Biochemist: The target is a MafI family immunity protein from Bernardetia; the sequence may be one domain of it: MIFSRKNETKNLINSIINQAANLGLSNQNIIEVKEFVEYNESGIALELIITQIYEYEIKINKSFYEDVERLAKKFKMEEDNYSFLIELITD
The starting nanobody, with residues numbered sequentially along the chain: QVQLQQSGGGLVQAGGSLRLSCAASGRTTGYNVYGWFRQAPGKEREFVGGIRRVPGRTTYADSVRGRFTISRDDAKATVYLQMNSLKPEDTAVYYCATYRGGGSVEIEEDYDIWGQGTQVTVSS

A model of the two together, with the target as the first chain:
């Protein structure tokens, strides 16, 4: 019997959320993002994180960017929908 | 739960200008892509232009490039279509639309929230 496992995507989005909170994403955005994950809208959750980090010019590290990129590729997002975050990497 | 309310439009002489507005209300969180489409009588609906609010990138159909400009006012949750140098061929019902996610701005099938439509008539 083969079981399909989807926990890896959920673990990655939850890790990204925790990192975003520590980087300074607002509590209101964190609440909204977690709500999207709860309703199986993790693609929307990721896009919200990306756009709010950029709009508020929140500085990030390379590790965070790499996690975002990995999940974005899993969701088949076009590269130009997240690659602008490179401007905000400070390490 | 998000709604789009369009305004603007009407009758204008060839060479004239109009500005269409698309105001989003309700839960706008997650809606970063806004598109303008139009449908002339007897024709299929076609892409006019779109905007990714973040990082502020616009895309236009070739037929309107240089004449139409999309802008936004984030405080009012409103997207605008400024239409200059209008031609009779621009006569159509114009629709604004949005969707959540990271897809292309020009793929009509990705859009799930649509405004009610606004008639634009350009007389010669």
């Amino acid at each position: 019997m083969i079981f399909s496992r989807k926990n890896e995507t959920k673990n990655l989005i939850n890790s990204i959320i925790n990192q975003a909170a520590n980087l300074g994403l607002s509590n209101q955005n964190i609440i909204e993002v977690k709500e999207f994950v709860e309703y199986n809208e993790s693609g929307i959750a990721l896009e919200l994180i990306i756009t709010q980090i950029y709009e508020y010019e929140i500085k990030i590290n390379k590790s965070f960017y790499e996690d975002v990129e990995r999940l974005a590729k899993k969701f088949k997002m076009e590269e130009d929908n997240y690659s602008f975050l490179i401007e905000l990497i400070t390490d | 739960q998000v709604q789009l309310q369009q305004s603007g439009g009407g009758l204008v002489q060839a060479g004239g200008s109009l500005r269409l507005s698309c105001a989003a209300s309700g839960r706008t969180t997650g809606y970063n892509v806004y598109g303008w489409f139009r449908q002339a009588p007897g024709k299929e609906r076609e892409f006019v232009g779109g905007i990714r609010r973040v990082p502020g990138r616009t895309t236009y159909a070739d037929s309107v490039r240089g004449r139409f400009t999309i802008s936004r006012d984030d405080a009012k949750a409103t997207v605008y279509l400024q239409m200059n140098s209008l031609k009779p061929e621009d006569t159509a019902v114009y629709y604004c639309a949005t969707y959540r996610g990271g897809g292309s701005v020009e793929i009509e099938e990705d859009y799930d929230i649509w405004g009610q439509g606004t008639q634009v008539t350009v007389s010669s």
The structures and binding effects discussed here are all computed predictions; none come from measurements. The first step makes three swaps: G to W at position 30 in CDR1, P to Y at position 55 in CDR2, and R to K at position 100 in CDR3. How does it compare with the parent, the best design so far?

Structural biologist: It is a far poorer predicted binder, so the parent stays. In the parent, G30 only grazes the target's I44, P55 lies against target Y54 and F84, and R100 covers target F36 and I44. The variant has no reliable predicted placement, so its new contacts can't be read. Lysine keeps the positive charge, so added bulk at 30 and 55 is a more likely problem, though the three swaps can't be separated.

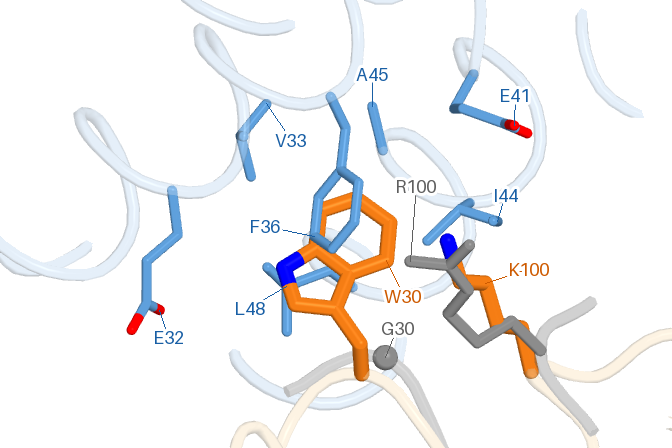
G30W and R100K laid onto the parent's pose, with the old side chains gray, the new ones orange, and target residues including F36, I44 and L48 blue. Here and below, any dashes link polar atoms that lie close in one sampled model; the text goes by what most predictions agree on, which may be fewer bonds.

Biochemist: The next step combines T to L at position 29 in CDR1, R to S at position 57 in CDR2, and G to S at position 103 in CDR3. What happens?

Structural biologist: Predicted binding is greatly reduced, and the parent is kept. T29 rests on target F36, R57 forms a salt bridge with target D80, and G103 makes slight contact with target N81. Serine can't replace arginine's charge, which may cost something at D80. But the model finds no dependable pose, so nothing shows which swap matters most.

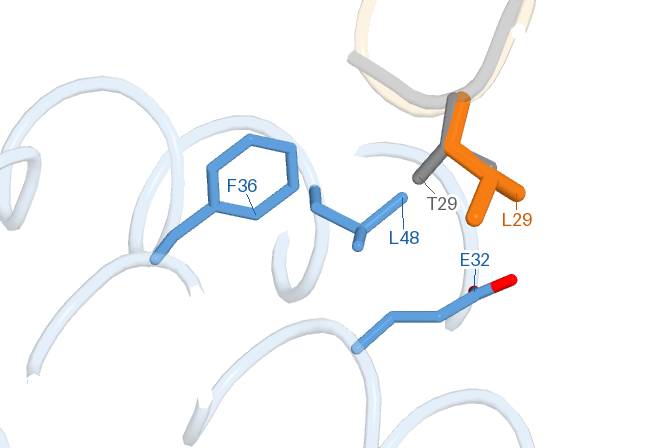
T29L laid onto the parent's pose, with target residues E32, F36 and L48.

Biochemist: Now R to H at position 27 in CDR1, R to K at position 53 in CDR2, and G to Y at position 102 in CDR3.

Structural biologist: This step is predicted to impair binding severely, so none of its swaps are kept. In the parent, R27 lightly touches target E35, R53 forms a salt bridge with target E55, and the backbone of G102 hydrogen-bonds to target E47 and N81. Again the variant has no trustworthy pose. Lysine keeps the charge at 53, so tyrosine's bulk at 102 is a plausible cause, but not an isolated one.

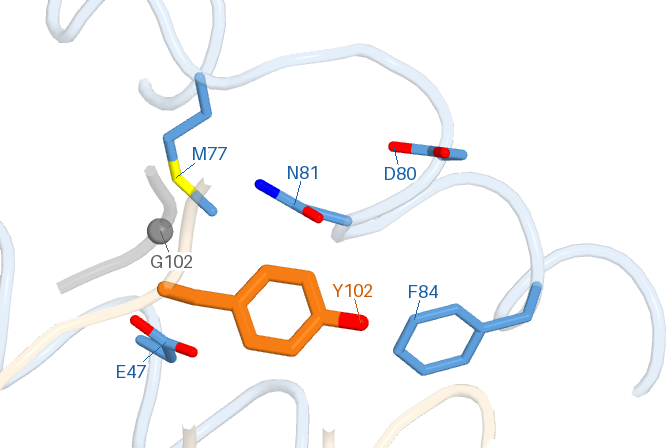
G102Y laid onto the parent's pose, with target residues E47, M77, D80, N81 and F84.

Biochemist: What about V to I at position 33 in CDR1 with R to T at position 57 in CDR2?

Structural biologist: The pair is a better predicted binder and becomes the new parent, with both swaps carried forward. V33 had no lasting contact with the target; I33 now brushes target N81. T57 gives up the salt bridge with target D80, but R52 forms one with D80 instead. The backbone hydrogen bond to N81 also moves, from G102 to G103. Perhaps R52 makes up for the charge lost at 57, but the swaps were tested only together.

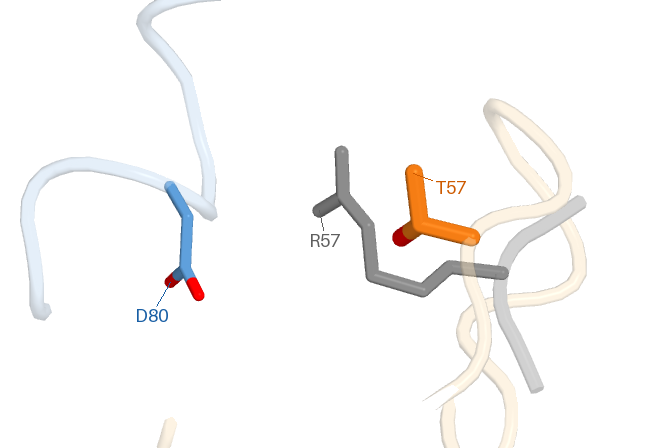
R57T beside target residue D80.

Biochemist: From that parent, the next step changes two CDR3 neighbors: G to Q at position 101 and G to E at position 102.

Structural biologist: It is predicted to weaken binding by a large margin, and the parent stands. G101 sits close to target G43, I44 and E47, touching them only lightly, while G102's backbone hydrogen-bonds to E47. The pair leaves no confident placement to inspect. One likely reason is charge: E102 would put a negative side chain near the target's negative E47.

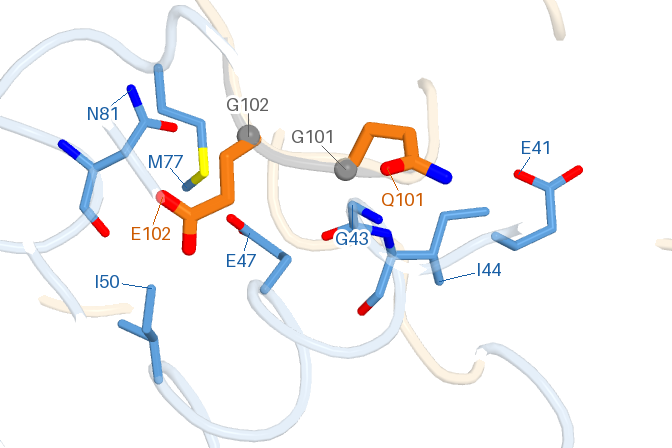
G101Q and G102E laid onto the parent's pose, with target residues including G43, I44, E47 and M77.

Biochemist: Position 102 again, this time alone: G to P.

Structural biologist: Predicted binding is greatly improved, and P102 joins the parent. Because this is a single swap, the effect belongs to it. The backbone hydrogen bond from 102 to target E47 disappears, but P102 now lies against target G43, E47 and M77. R52 loses its salt bridge with D80, and G103 loses its backbone hydrogen bond to N81. The likely gain is an uncharged, nonpolar surface where glycine had no side chain, and in the prediction it outweighs those lost polar contacts.

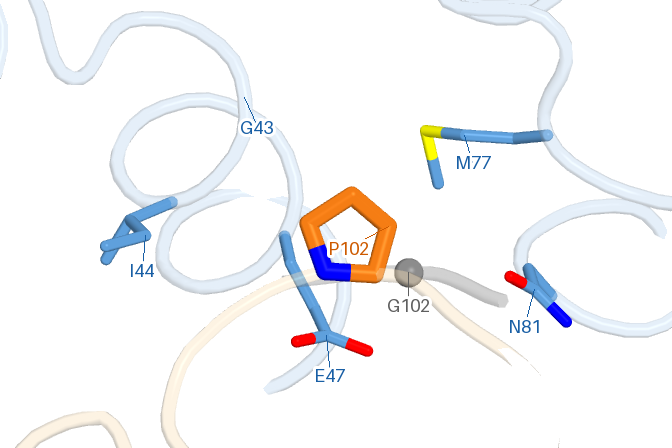
G102P beside target residues G43, I44, E47, M77 and N81.

Biochemist: Next come G to Y at position 30 in CDR1, P to A at position 55 in CDR2, and G to N at position 101 in CDR3.

Structural biologist: The triple is a much poorer predicted binder, so the parent is unchanged. G30 has slight contact with target E47 and L48, P55 covers target Y54 and F84, and G101 skims target I44 and E47. With no settled pose for the variant, the contacts can't assign blame. Alanine offers less surface than proline to Y54 and F84, which may contribute.

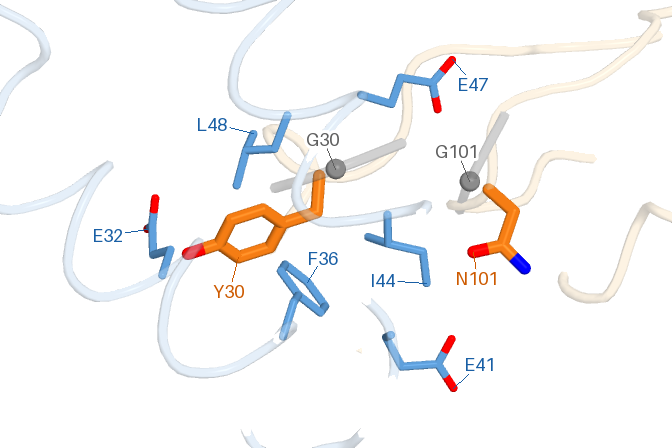
G30Y and G101N laid onto the parent's pose, with target residues including F36, I44, E47 and L48.

Biochemist: Two more CDR3 swaps: G to S at position 103 and E to L at position 106.

Structural biologist: Predicted binding falls sharply, and neither swap is kept. G103 has only a light touch on target N81, and S103 doesn't hold even that. Position 106 has no lasting target contact before or after. Losses that small don't explain such a large drop, so the cause stays open.

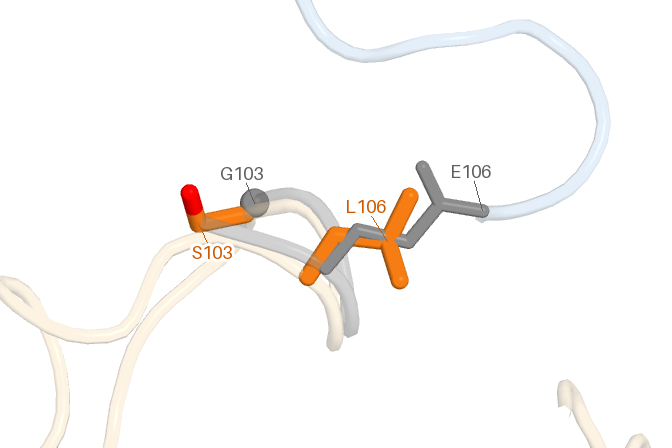
G103S and E106L, with no target residue close enough to be drawn.

Biochemist: The next step takes R to K at position 52 in CDR2, with G to S at position 101 and P to E at position 102 in CDR3.

Structural biologist: It is predicted to impair binding badly, and the parent remains. R52 is near target E47, D80 and N81, G101 is near I44 and E47, and P102 lies on G43, E47 and M77. The variant's pose is too uncertain to read. K52 keeps its positive charge, whereas E102 replaces a nonpolar side chain with a negative one beside E47, a likely source of repulsion.

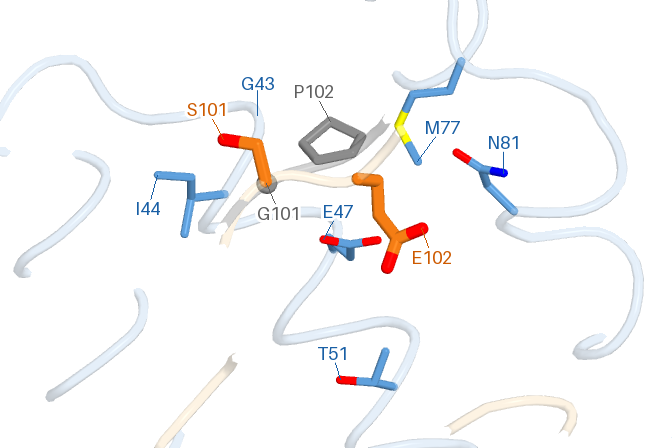
G101S and P102E laid onto the parent's pose, with target residues including G43, I44, E47 and M77.

Biochemist: A single swap now, T to I at position 29 in CDR1.

Structural biologist: This one is predicted to weaken binding, though less drastically than many of the earlier steps, and T29 is retained. Both side chains lie against target E32 and L48, so position 29 keeps its neighbors. Elsewhere, P102 loses its contact with target E47. Isoleucine lacks threonine's polar group, which may suit the charged E32 less well.

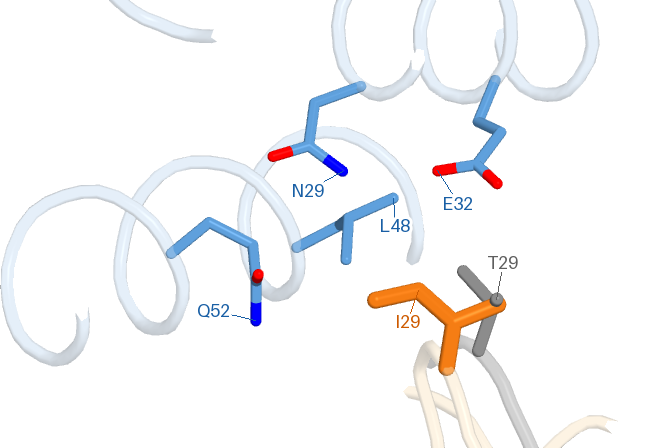
T29I beside target residues N29, E32, L48 and Q52.

Biochemist: Then three together: G to S at position 30 in CDR1, and Y to G at position 99 and V to A at position 105, both in CDR3.

Structural biologist: The trio is a better predicted binder, and all three swaps enter the parent. S30 now rests on target F36, where G30 had only grazed E47 and L48. Positions 99 and 105 have no lasting target contact before or after. T29 loses its contact with L48, and P102 loses the one with E47. The new contact at S30 may help, but the step doesn't isolate it from the other two swaps.

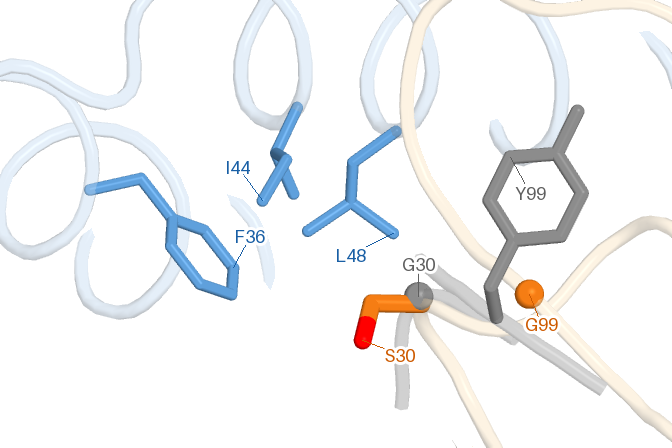
G30S and Y99G, with target residues F36, I44 and L48.

Biochemist: Back in CDR2, R to K at position 53 and P to W at position 55.

Structural biologist: Predicted binding is far weaker, and the parent keeps R53 and P55. R53 forms a salt bridge with target E55, and P55 lies against target Y54 and F84. No reliable variant pose emerges. Since lysine is also positive, tryptophan's much greater size is the simpler suspect, but the pair doesn't prove it.

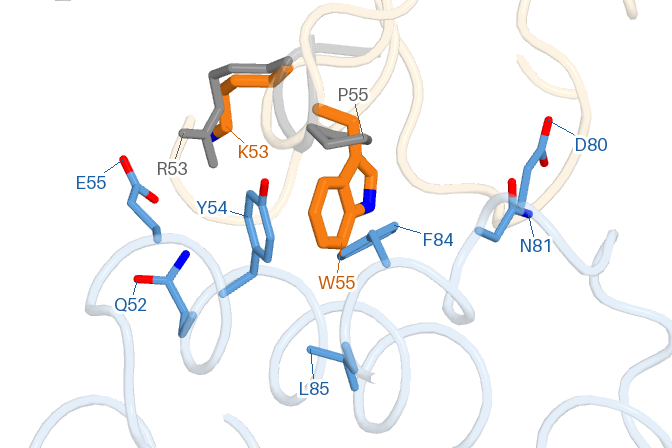
R53K and P55W laid onto the parent's pose, with target residues including Y54, E55 and F84.

Biochemist: What of N to M at position 32 in CDR1 with P to A at position 102 in CDR3?

Structural biologist: Together they make a far poorer predicted binder, so both are dropped. N32 sits against target T51, and P102 against target G43 and M77. The variant's placement isn't dependable. Methionine gives up asparagine's polarity beside T51, and alanine has less surface than proline, so either could contribute.

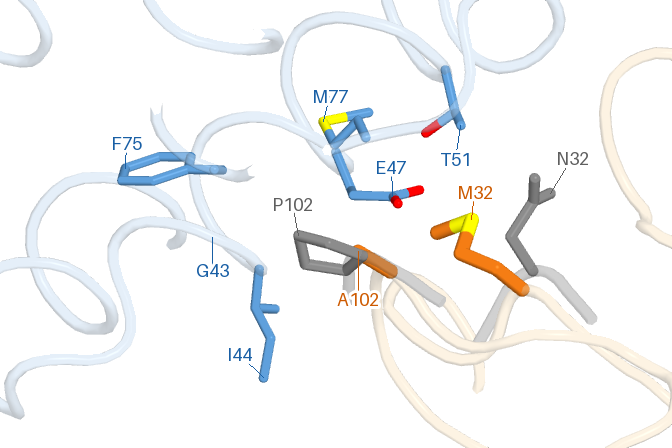
N32M and P102A, with target residues including G43, T51 and M77.

Biochemist: Next, R to L at position 52 in CDR2 and P to S at position 102 in CDR3.

Structural biologist: They are predicted to reduce binding greatly, and the parent stays in place. There, R52 forms a salt bridge with target E47 and both hydrogen-bonds to and lies against target N81. P102 covers G43 and M77. The model gives no firm pose for the variant. Leucine can't supply the positive charge facing E47, a probable cost, though serine at 102 may matter too.

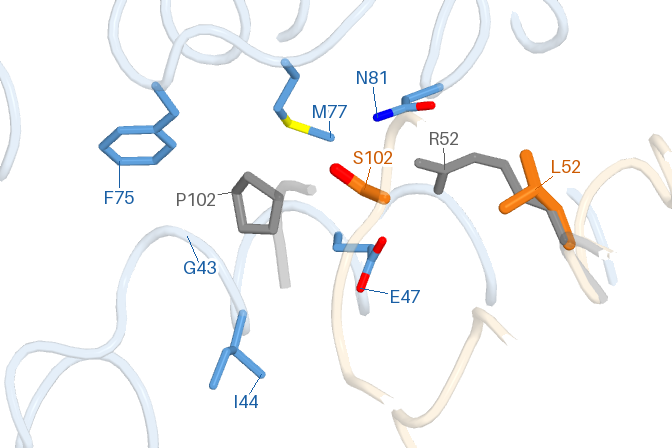
R52L and P102S laid onto the parent's pose, with target residues including G43, E47, M77 and N81.

Biochemist: Position 53 by itself, R to Y.

Structural biologist: The swap is predicted to impair binding severely, and R53 stays. Here the effect does belong to one residue. R53 forms a salt bridge with target E55, and tyrosine has no positive charge to take over that role. That is the likely reason, although the uncertain pose hides any new contacts.

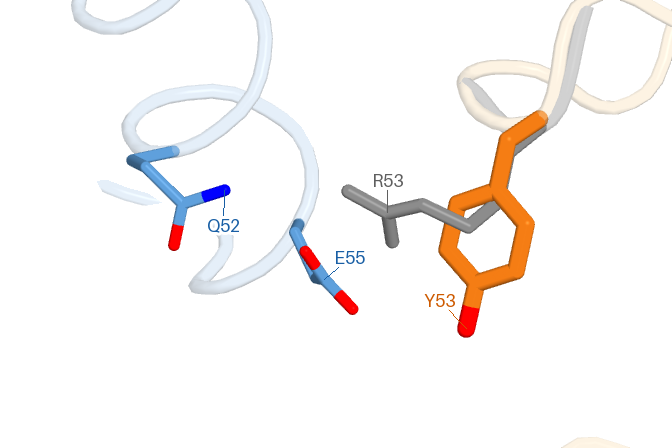
R53Y laid onto the parent's pose, with target residues Q52 and E55.

Biochemist: Now G to L at position 101 and G to S at position 103, both in CDR3.

Structural biologist: This is a much poorer predicted binder, despite some added contact, and the parent is kept. L101 lies against target G43, E47 and M77 and keeps the backbone hydrogen bond to E47. S103 trades a light touch on N81 for one on E78. Meanwhile, R52 loses its salt bridge with E47, and P102 loses G43 and M77. Leucine's bulk may be displacing P102 from the same surface.

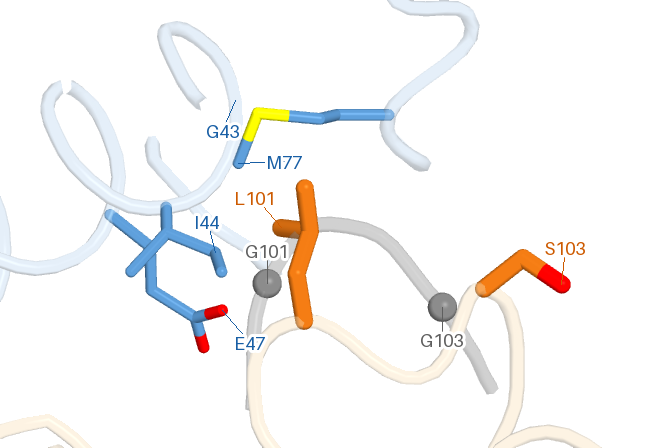
G101L and G103S, with target residues G43, I44, E47 and M77.

Biochemist: R to L at position 52 in CDR2 returns, now with R to N at position 100 in CDR3.

Structural biologist: Predicted binding is again greatly reduced, so both arginines remain. R52 holds target E47 through a salt bridge and also engages N81, while R100 lies along target F36 and I44. No sound pose is available for the variant. Both swaps remove positive charge, and at 52 that charge faces E47, so its loss probably hurts.

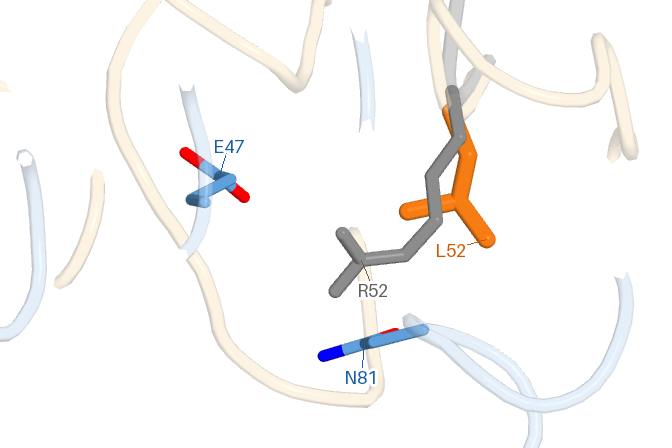
R52L laid onto the parent's pose, with target residues E47 and N81.

Biochemist: And V to P at position 54 in CDR2, alone?

Structural biologist: It is predicted to weaken binding by a large margin, and V54 is kept. V54 lies against target T51, Y54 and F84. Both side chains are nonpolar, so polarity doesn't explain the drop, and without a reliable pose the contacts don't either.

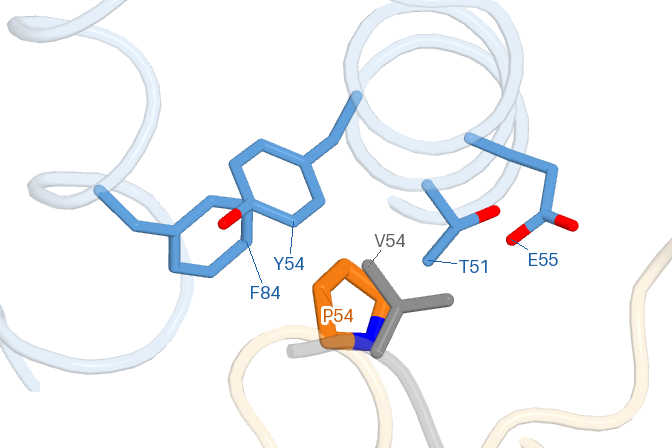
V54P beside target residues T51, Y54, E55 and F84.

Biochemist: Which design stands as the overall best?

Structural biologist: The parent that came out of the G30S, Y99G and V105A step. It also carries V33I, R57T and G102P, and it is predicted to bind far more strongly than the start.
The final nanobody: QVQLQQSGGGLVQAGGSLRLSCAASGRTTSYNIYGWFRQAPGKEREFVGGIRRVPGTTTYADSVRGRFTISRDDAKATVYLQMNSLKPEDTAVYYCATGRGPGSAEIEEDYDIWGQGTQVTVSS

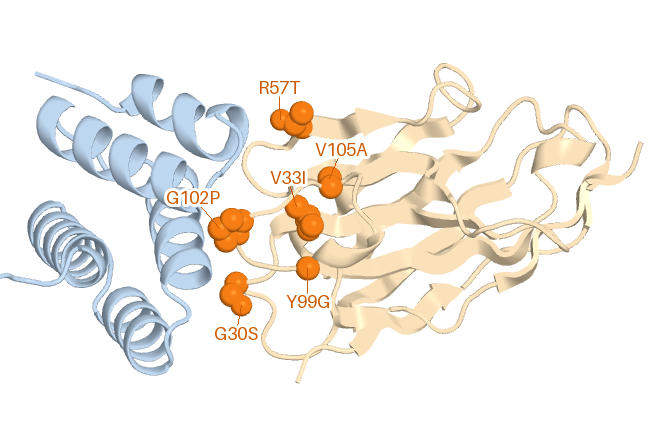
The whole final complex, with the target pale blue, the binder pale orange, and the side chains that differ from the start shown as orange spheres.

Biochemist: So what does this target want from a binder?

Structural biologist: The predictions favor positive charge in CDR2 facing the target's acidic residues: R52 toward E47 and R53 toward E55. R53Y alone is predicted to be very costly. Lysine at either position appeared only in steps that fared badly, but always with other swaps, so it isn't ruled out.

Beside those arginines, V54 and P55 give the target's Y54 and F84 a compact nonpolar surface. V54P is unfavorable by itself; larger or smaller replacements for P55 fared badly only in combinations.

In CDR3, proline at 102 has the clearest support, lying against G43 and M77. Glutamate there looks risky near E47, and tyrosine, alanine and serine also did poorly, though never alone. Glycine is the safer choice at 101, whose backbone reaches E47, and at 103, since every step that replaced either one fared far worse. R100 is worth keeping against F36 and I44.

In CDR1, the predictions favor T29 over isoleucine, N32 beside T51, and a small residue such as serine at 30, near F36. The evidence at 30 and 32 comes only from combined swaps. Arginine at 57 seems dispensable, since threonine belongs to an improved pair. Overall, avoid negative charge near E47, bulk in the tight CDR3 stretch, and the loss of R53.